Scientist: The site we want to cover on this target, a bacterial DUF448 domain-containing protein, poses an awkward chemical problem. It is crowded with lysines and arginines, and between them lie histidines, a polar strand and only a little greasy surface. A binder has to answer all that positive charge and still find something to pack against. Here are the two chains.
Target, the DUF448 domain-containing protein: MKRGHIPHRTCKACGRSAPKSELIRLVLRQGEPVEDGAQKALGRGVYCCAEAACRNRLLTNRKKLNRAFRLQG
Starting binder, a 76-residue minibinder and our first parent sequence: SSEEFYARIAGILNAARRRINAAKSKREARRIFRDTARFLRSQPSDPYEREYVNDYIDTMEIMMYDRIDAIKAANQ

Predicted starting complex, target first:
């Protein structure tokens, strides 16, 4: 890993870029999104801002959620 | 340098976001995404840069779909 490289991800609700540690990582469990607090769960992770507006926008919009996880619906 | 790469990628995303949000048709929004994604995919020179670019492309694709949904809603 390069010196000085800080892993960043974008919020899938609003598009803001931030260090991974400032974002909530979501993973699928039995087809449902759950928060991965340790950011260590296997599988595709989807990141969003911790703010309720971003989290709720992502979690309550099935189309957006499916798109973020790259599901067929 | 790495800093220059990341600044350039961020600039490209910001410009694409503005163009997608201004698109007046689904066809236009898809074209902007497709062209921008193609350019972005050619930019990384190592796996770290590729991971970063792939995340940005994923986010831009979601922005495209959000715009397409908004266009459909405005036409109803």
């Amino acid at each position: 890993m390069k010196r000085g490289h800080i892993p960043h991800r974008t919020c899938k609700a609003c598009g803001r870029s931030a260090p991974k540690s400032e974002l909530i990582r979501l993973v699928l469990r039995q087809g449902e999104p759950v928060e991965d607090g340790a950011q260590k769960a296997l599988g595709r992770g989807v990141y969003c801002c911790a703010e309720a507006a971003c989290r709720n926008r992502l979690l309550t919009n099935r189309k957006k959620l499916n798109r973020a996880f790259r599901l067929q619906g | 340098s790495s800093e220059e790469f990341y600044a350039r990628i961020a600039g490209i995303l910001n410009a694409a976001r503005r163009r997608i949000n201004a698109a007046k048709s689904k066809r236009e929004a898809r074209r902007i995404f497709r062209d921008t994604a193609r350019f972005l995919r050619s930019q990384p020179s190592d796996p770290y840069e590729r991971e970063y670019v792939n995340d940005y492309i994923d986010t831009m694709e979601i922005m495209m779909y959000d715009r397409i949904d908004a266009i459909k809603a405005a036409n109803q």

Colleague: One caution first: the complexes are modelled, and each effect on binding is a prediction read from those models, not a measurement. Whether any of these designs really binds is unknown. In the starting model, the binder's helices 1 and 3 face the target. Helix 3 carries most of the acids, and they sit opposite the target's R9, K12, K64, R67 and R70.

Scientist: The first round is D46M+D55H. What do those two aspartates do in the parent sequence?

Colleague: D46, in the loop before helix 3, forms a salt bridge with the target's K2. D55, in the middle of helix 3, packs on R9, hydrogen-bonds to T10 through both its backbone and its side chain, and forms a salt bridge with K12. The double variant is predicted to bind far more weakly than the parent sequence, which stays. The model no longer settles on a trustworthy interface, so there are no new contacts to read. Both substitutions remove a negative charge facing lysine, but the pair can't say which matters more.

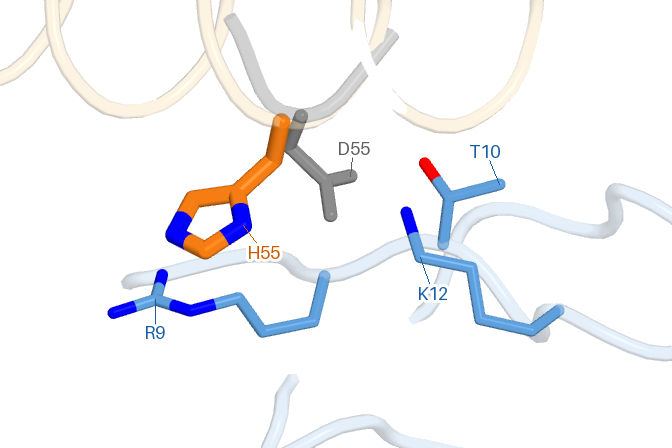
Close-up of D55H, with the old side chain in gray, the new one in orange, and the target's R9, T10 and K12 in blue. Here and below, any dashes link polar atoms that lie close in one sampled model; only those that persist from model to model count as bonds in the text.

Scientist: Next is S2Y+Y65F. S2 is near the start of helix 1 and Y65 is towards the end of helix 3.

Colleague: S2 hydrogen-bonds to the target's K2, and Y65 packs on R67. As a prediction, the pair is an improvement, and both substitutions carry forward. Y2 keeps the hydrogen bond to K2 and also packs on K2 and H5, while F65 still packs on R67. The larger aromatic side chain at position 2 probably helps by covering more surface, though F65 may contribute too.

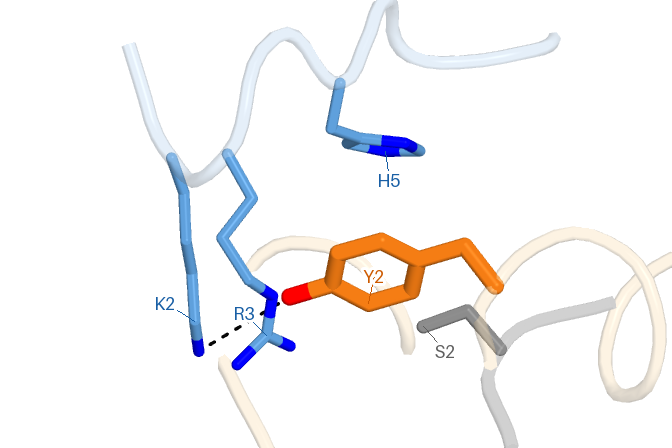
Close-up of S2Y, with the old binder laid onto the new pose and the target's K2, R3 and H5 shown.

Scientist: Then Y2S+Y56R, which returns position 2 to serine. What does Y56 touch?

Colleague: Y56, in the middle of helix 3, packs on the target's T10 and S17. Y2 has the contacts we just described. The predictions say this pair strongly disfavours binding, so the parent sequence stands. S2 now hydrogen-bonds to R3, while R56 packs on T10 and hydrogen-bonds to S17. The binder's Y6 loses its contacts with H5 and H8. A likely cause is that arginine adds positive charge to a site already full of it, but the loss of Y2 is mixed in.

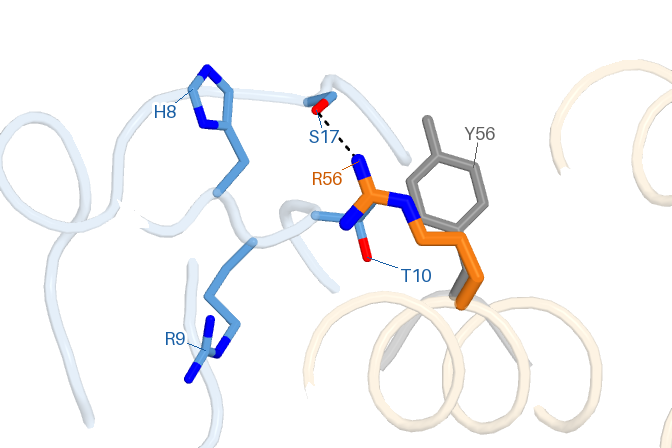
Close-up of Y56R, with the target's H8, R9, T10 and S17.

Scientist: Now D55H by itself. The aspartate still has its contacts with R9, T10 and K12?

Colleague: It does, all of them. With histidine there, the design is predicted to bind far more weakly than the parent sequence, which we keep. Again no dependable interface comes out of the model. So D55H alone is enough for a large predicted loss, and D46M remains untested on its own. Histidine can't be relied on to supply the negative charge that aspartate offers R9 and K12.

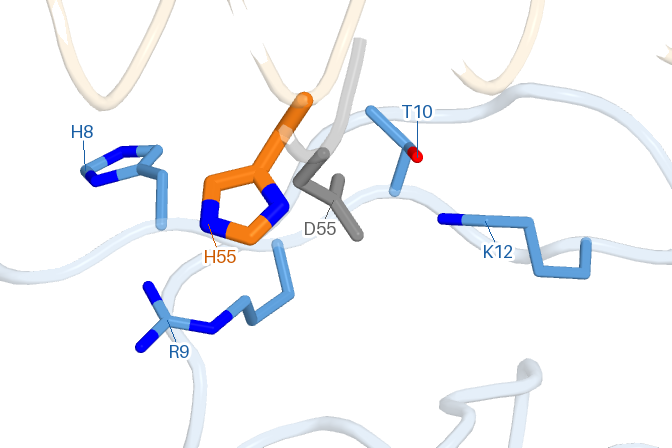
Close-up of D55H as a single substitution, with the target's H8, R9, T10 and K12.

Scientist: And D55L, at the same place with the same contacts at stake? Is that an improvement or a regression?

Colleague: A large regression, by prediction, and the parent sequence is unchanged. The model gives no interface worth interpreting here either. Leucine is close to aspartate in size but has neither charge nor polarity, which fits the idea that this spot needs an acid.

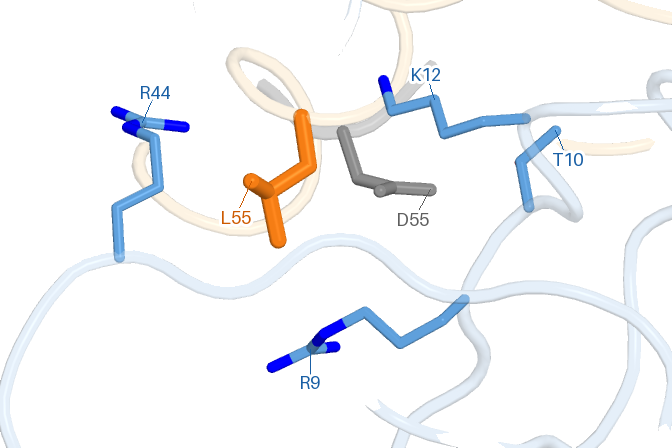
Close-up of D55L, with the target's R9, T10, K12 and R44.

Scientist: The next round is Y52D+D58A, both on helix 3. One adds an acid and the other removes one.

Colleague: Y52 packs on the target's H8 and hydrogen-bonds to S17. D58 forms salt bridges with R44 and R70. Together the substitutions are predicted to favour binding, and both enter the parent sequence. D52 hydrogen-bonds to H5 and to the backbone of H8, packs on P7 and H8, and forms a salt bridge with R9. A58 packs on L71. Y56 also gains a hydrogen bond to S17. An acid beside R9 is a plausible source of the gain, but A58 came along with it, so the credit is shared.

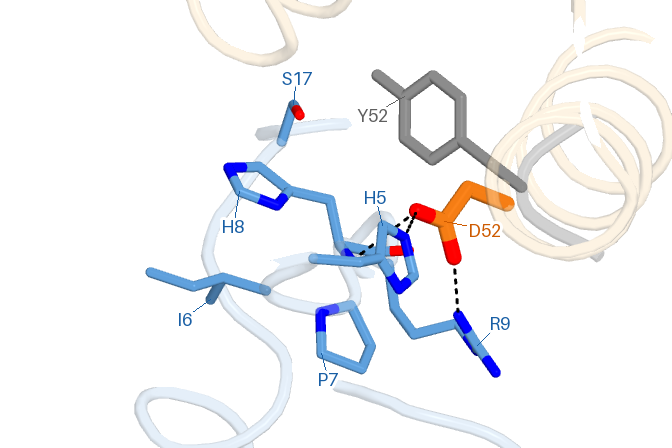
Close-up of Y52D, with the target's H5, I6, P7, H8, R9 and S17.

Scientist: Then A10T+D66E. Does A10 touch anything?

Colleague: Nothing steady. It sits on helix 1, while D66, late in helix 3, forms a salt bridge with the target's K64. The pair is predicted to bind more tightly than the parent sequence, so both are carried forward. The binder's new T10 hydrogen-bonds to the target's S17. E66 keeps the salt bridge and now packs on K64 as well, perhaps because its side chain is longer. Other contacts shift in both directions, and the round doesn't separate the two substitutions.

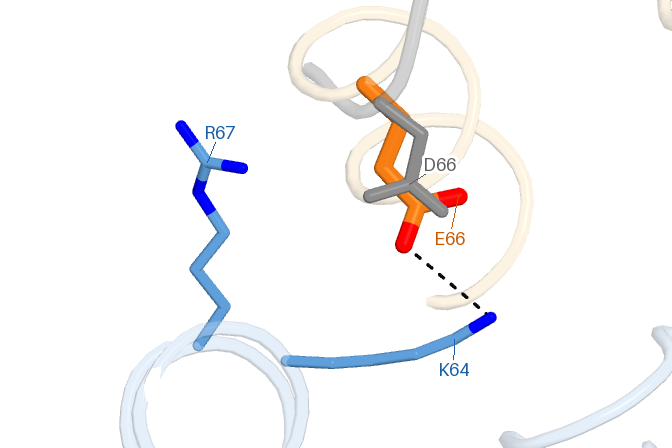
Close-up of D66E, with the target's K64 and R67.

Scientist: Now a single one, Y2Q. By this point Y2 packs on the target's G4, H5 and I6. Does trading an aromatic ring for an amide help or hurt?

Colleague: It is a predicted improvement, and Q2 joins the parent sequence. Q2 hydrogen-bonds to the backbone of G4 and I6 and still packs on H5. The likely reason is polarity: an amide can hydrogen-bond to exposed backbone that a tyrosine ring was only packing against. This time nothing else changed in the sequence, so the predicted gain belongs to Q2.

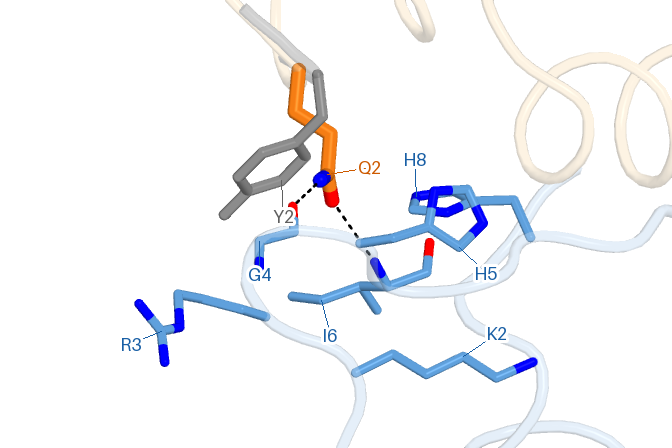
Close-up of Y2Q, with the target's K2, R3, G4, H5, I6 and H8.

Scientist: Next, D55E+F65A. D55 has the same contacts as ever, and F65?

Colleague: F65 packs on the target's R67 and L71. The pair is predicted to disfavour binding strongly, and the parent sequence stays. No reliable interface is modelled. Glutamate keeps the charge, whereas alanine gives up nearly all of the aromatic bulk, so the missing ring is one suspect. The pair alone can't settle it.

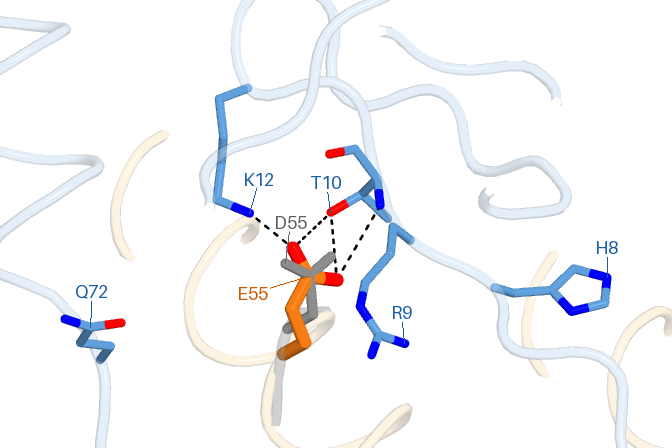
Close-up of D55E, with the target's H8, R9, T10, K12 and Q72.

Scientist: L13T+E66Q, then. Where does L13 sit?

Colleague: On helix 1, with only a glancing contact with the target's T10 and G15. E66 packs on K64 and forms a salt bridge with it. The variant is predicted to bind far more weakly than the parent sequence, which holds. T13 has no steady contact, Q66 packs on K64 without the salt bridge, and the binder's R17 loses its hydrogen bond to the backbone of G15. Losing the charge opposite K64 probably costs something, but how much is down to L13T is unknown.

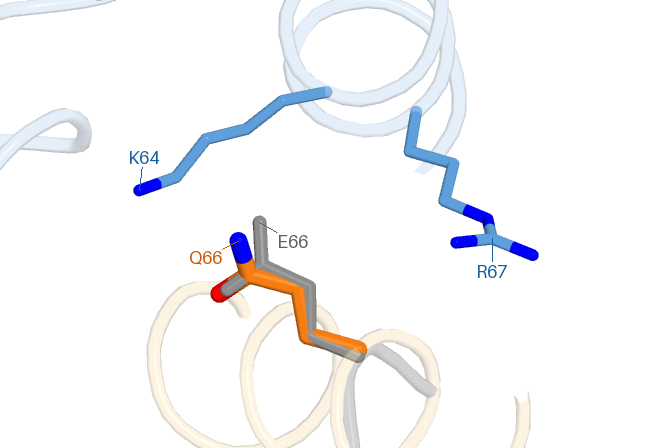
Close-up of E66Q, with the target's K64 and R67.

Scientist: Q2D+D52Y puts an acid at position 2 and returns position 52 to tyrosine. How does that compare?

Colleague: Q2 has its backbone hydrogen bonds to G4 and I6, and D52 its contacts with H5, P7, H8 and R9. The prediction is a large regression, so neither substitution is kept. D2 forms a salt bridge with the target's K2 and packs on H5, but the backbone hydrogen bonds are gone. Y52 packs on H8 and hydrogen-bonds to S17, with no salt bridge to R9. The new charge pair at K2 evidently doesn't make up for the rest in the model, though the two losses can't be told apart.

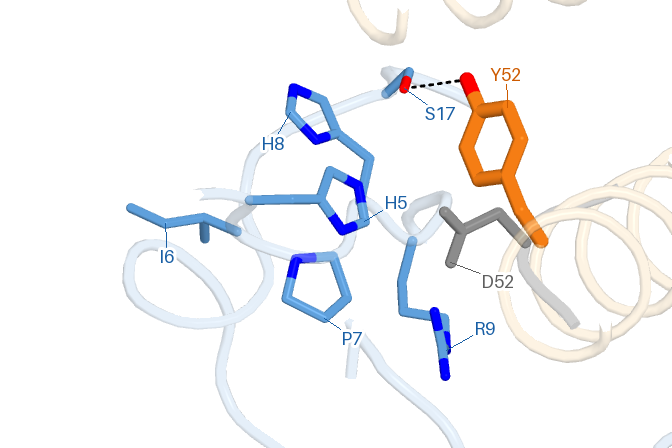
Close-up of D52Y, with the target's H5, I6, P7, H8, R9 and S17.

Scientist: F65Y alone adds back just a hydroxyl. F65 is the one packing on R67 and L71?

Colleague: Yes. The substitution is predicted to disfavour binding, clearly but not drastically, and F65 stays. Y65 still packs on R67 but no longer on L71, and the binder's T10 loses its hydrogen bond to S17. A more polar ring is probably less at home against leucine.

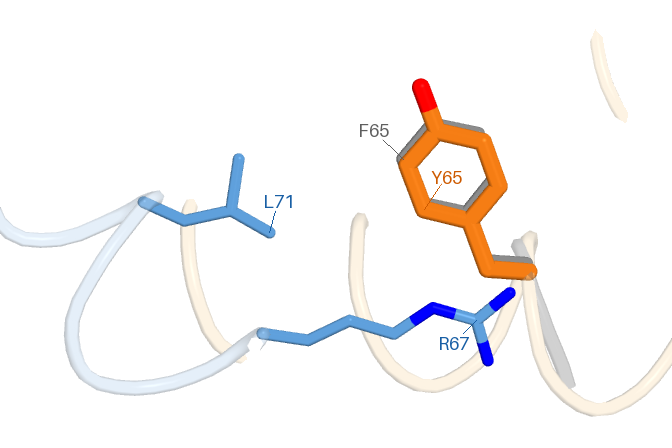
Close-up of F65Y, with the target's R67 and L71.

Scientist: Y6F+Y56R next. That is arginine at 56 again, now with a change on helix 1.

Colleague: Y6 packs on the target's H8. Y56 packs on T10 and S17 and hydrogen-bonds to S17. This variant is predicted to bind much more weakly than the parent sequence, which is retained. F6 still packs on H8, but R56 hardly meets T10 or S17, and hydrogen bonds from Q2, T10 and R17 of the binder disappear. Extra positive charge is again a reasonable suspect, although R56 has never been tried alone.

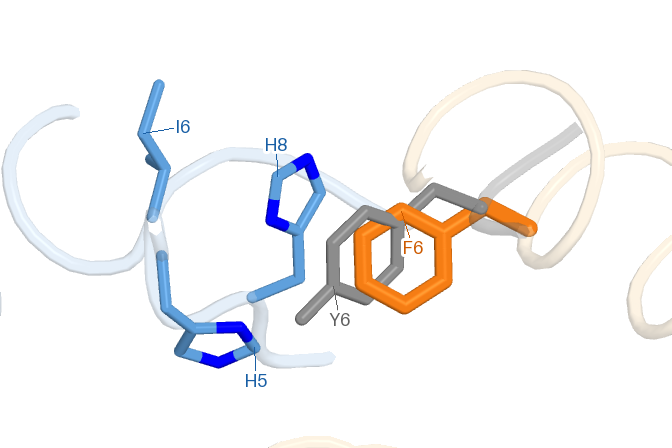
Close-up of Y6F, with the target's H5, I6 and H8.

Scientist: E51Q takes a charge away from helix 3. E51 has a salt bridge with R9, so is this an improvement or a regression?

Colleague: Neither: it is predicted to perform on par, and the parent sequence keeps E51. Q51 packs on R9 without the salt bridge. D52 and D55 also engage R9, which may be why one charge fewer matters little here.

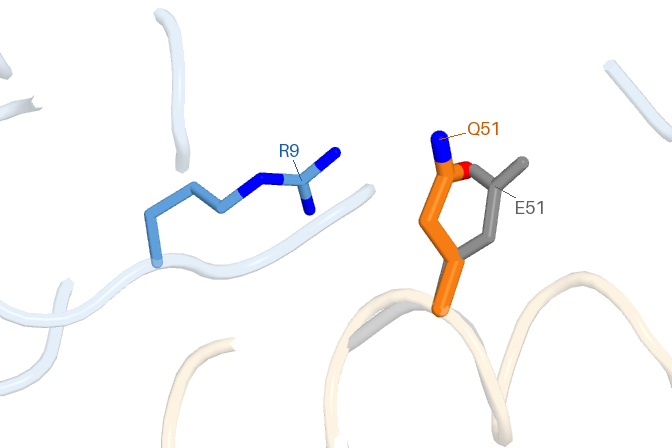
Close-up of E51Q, with the target's R9.

Scientist: D55E on its own should show what one extra carbon does, with the charge preserved.

Colleague: It is predicted to disfavour binding, by a plain margin rather than a large one, so D55 stays. E55 is modelled with every contact D55 had with R9, T10 and K12, so the contacts don't explain the drop. The longer side chain may simply fit less well. The earlier pairing with F65A fared far worse than this, which hints that losing the ring also cost something.

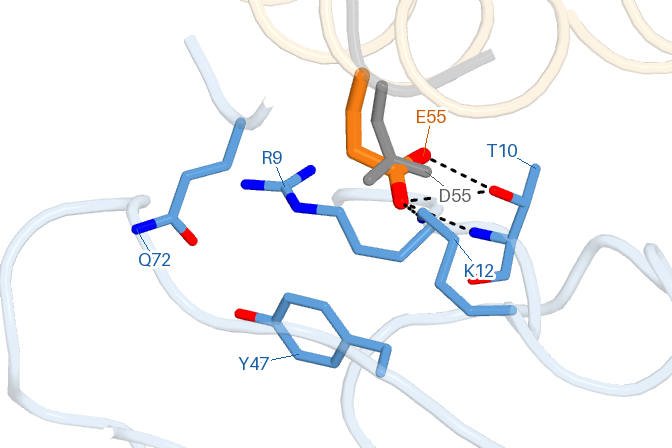
Close-up of D55E as a single substitution, with the target's R9, T10, K12, Y47 and Q72.

Scientist: Then R30K+D52H. R30 is on helix 2, so does it reach the target at all?

Colleague: It has no steady contact before or after. D52 has its usual set with H5, P7, H8 and R9. The pair is predicted to bind far more weakly than the parent sequence, which remains. H52 still packs on P7 and H8 and hydrogen-bonds to the backbone of H8, but it loses the hydrogen bond to H5 and the salt bridge with R9. The missing negative charge is the likelier cause, though R30K wasn't tested separately.

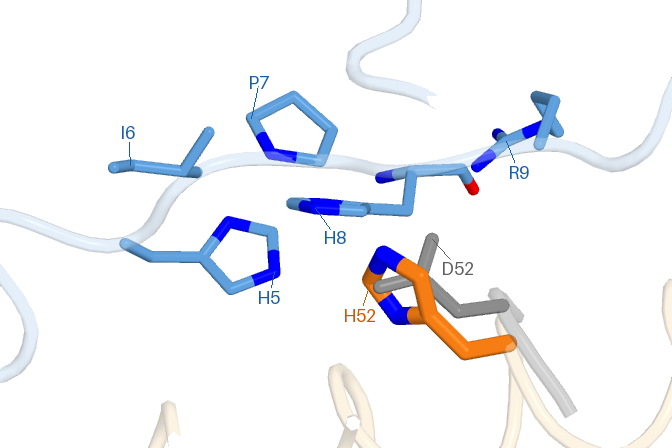
Close-up of D52H, with the target's H5, I6, P7, H8 and R9.

Scientist: D52K+D69P reverses the charge at 52 and puts a proline near the end of helix 3. What does D69 hold?

Colleague: Salt bridges with the target's K63 and R67. The prediction is a large regression, and both aspartates stay. No credible interface emerges. Lysine would face R9 with like charge, and proline tends to disrupt a helix, so either could be responsible.

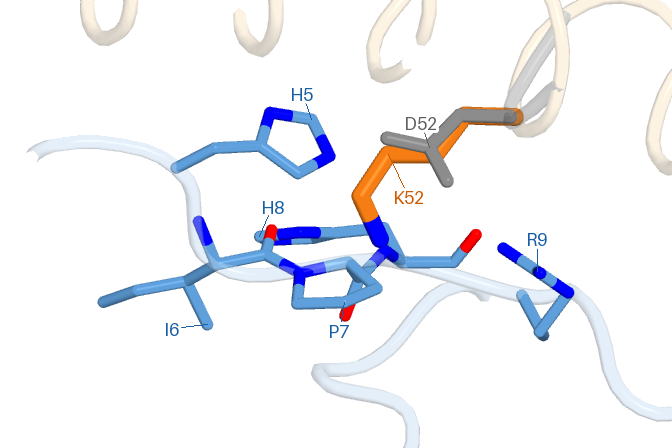
Close-up of D52K, with the variant laid onto the earlier design's pose and the target's H5, I6, P7, H8 and R9 shown.

Scientist: Y6H+E61P also brings in a proline, this time further up helix 3.

Colleague: Y6 packs on the target's H8, and E61 packs on L71. The pair is predicted to disfavour binding strongly, so the parent sequence is unchanged. The model is again too uncertain to give contacts. A proline within the helix is the obvious suspect, but Y6H can't be cleared.

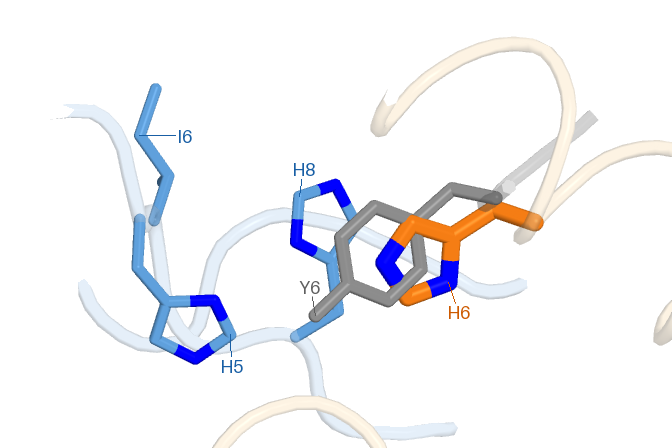
Close-up of Y6H, with the target's H5, I6 and H8.

Scientist: And D52G+A58Y, which strips one side chain down and builds another up?

Colleague: D52 holds H5, P7, H8 and R9 as before, and A58 packs on L71. The variant is predicted to bind far more weakly than the parent sequence, which stands. G52 scarcely meets H8 and R9. Y58 packs on K12 instead of L71, and Q2 loses its hydrogen bond to the backbone of G4. Glycine has no side chain to offer R9 a charge, but the bulky tyrosine may share the blame.

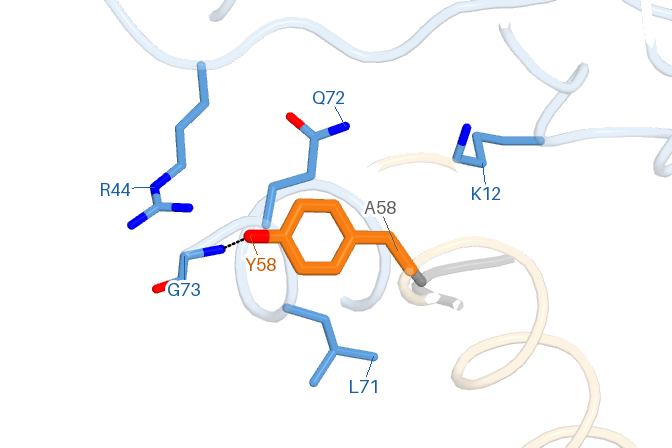
Close-up of A58Y, with the target's K12, R44, L71, Q72 and G73.

Scientist: That was the last round. Which design comes out on top?

Colleague: The parent sequence as it has stood since Y2Q. Relative to the start it carries S2Q, A10T, Y52D, D58A, Y65F and D66E, and it is predicted to bind far better than the starting design, with a confidently modelled interface.
Final design: SQEEFYARITGILNAARRRINAAKSKREARRIFRDTARFLRSQPSDPYEREDVNDYIATMEIMMFERIDAIKAANQ

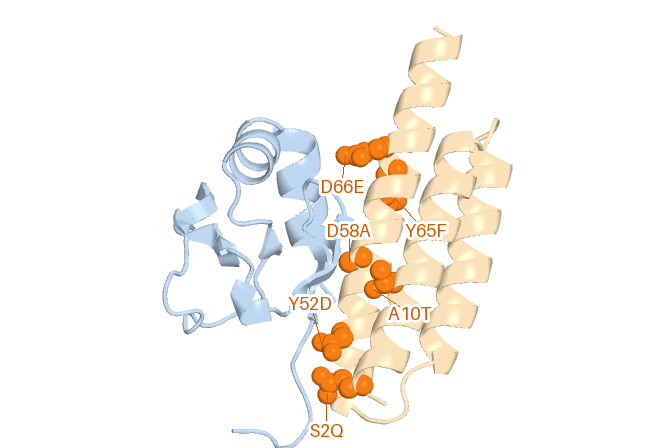
The whole final complex, with the target in pale blue, the binder in pale orange, and the side chains that differ from the start as orange spheres.

Scientist: So what does this target want from a binder?

Colleague: The predictions favor short acids in the middle of helix 3. Position 55 is the clearest case: aspartate beats histidine, leucine and even glutamate, each tried alone, so both charge and length seem to count opposite R9 and K12. Aspartate at 52 looks similar, since tyrosine, histidine, lysine and glycine all fared far worse there, but always alongside another substitution. Not every acid is critical, as E51 can become glutamine at no predicted cost.

Scientist: And away from those acids?

Colleague: Position 65 wants a phenylalanine against R67 and L71, and even tyrosine is predicted to be worse. Position 2 favors a neutral, polar glutamine that reaches the backbone of G4 and I6. With less certainty, because the evidence comes from paired substitutions, glutamate suits 66 opposite K64, threonine suits 10 near S17, a small alanine suits 58 beside L71, and tyrosines belong at 6 and 56. What to avoid is added positive charge facing the target's arginines and lysines, loss of the acid at 55, and, more tentatively, proline within helix 3.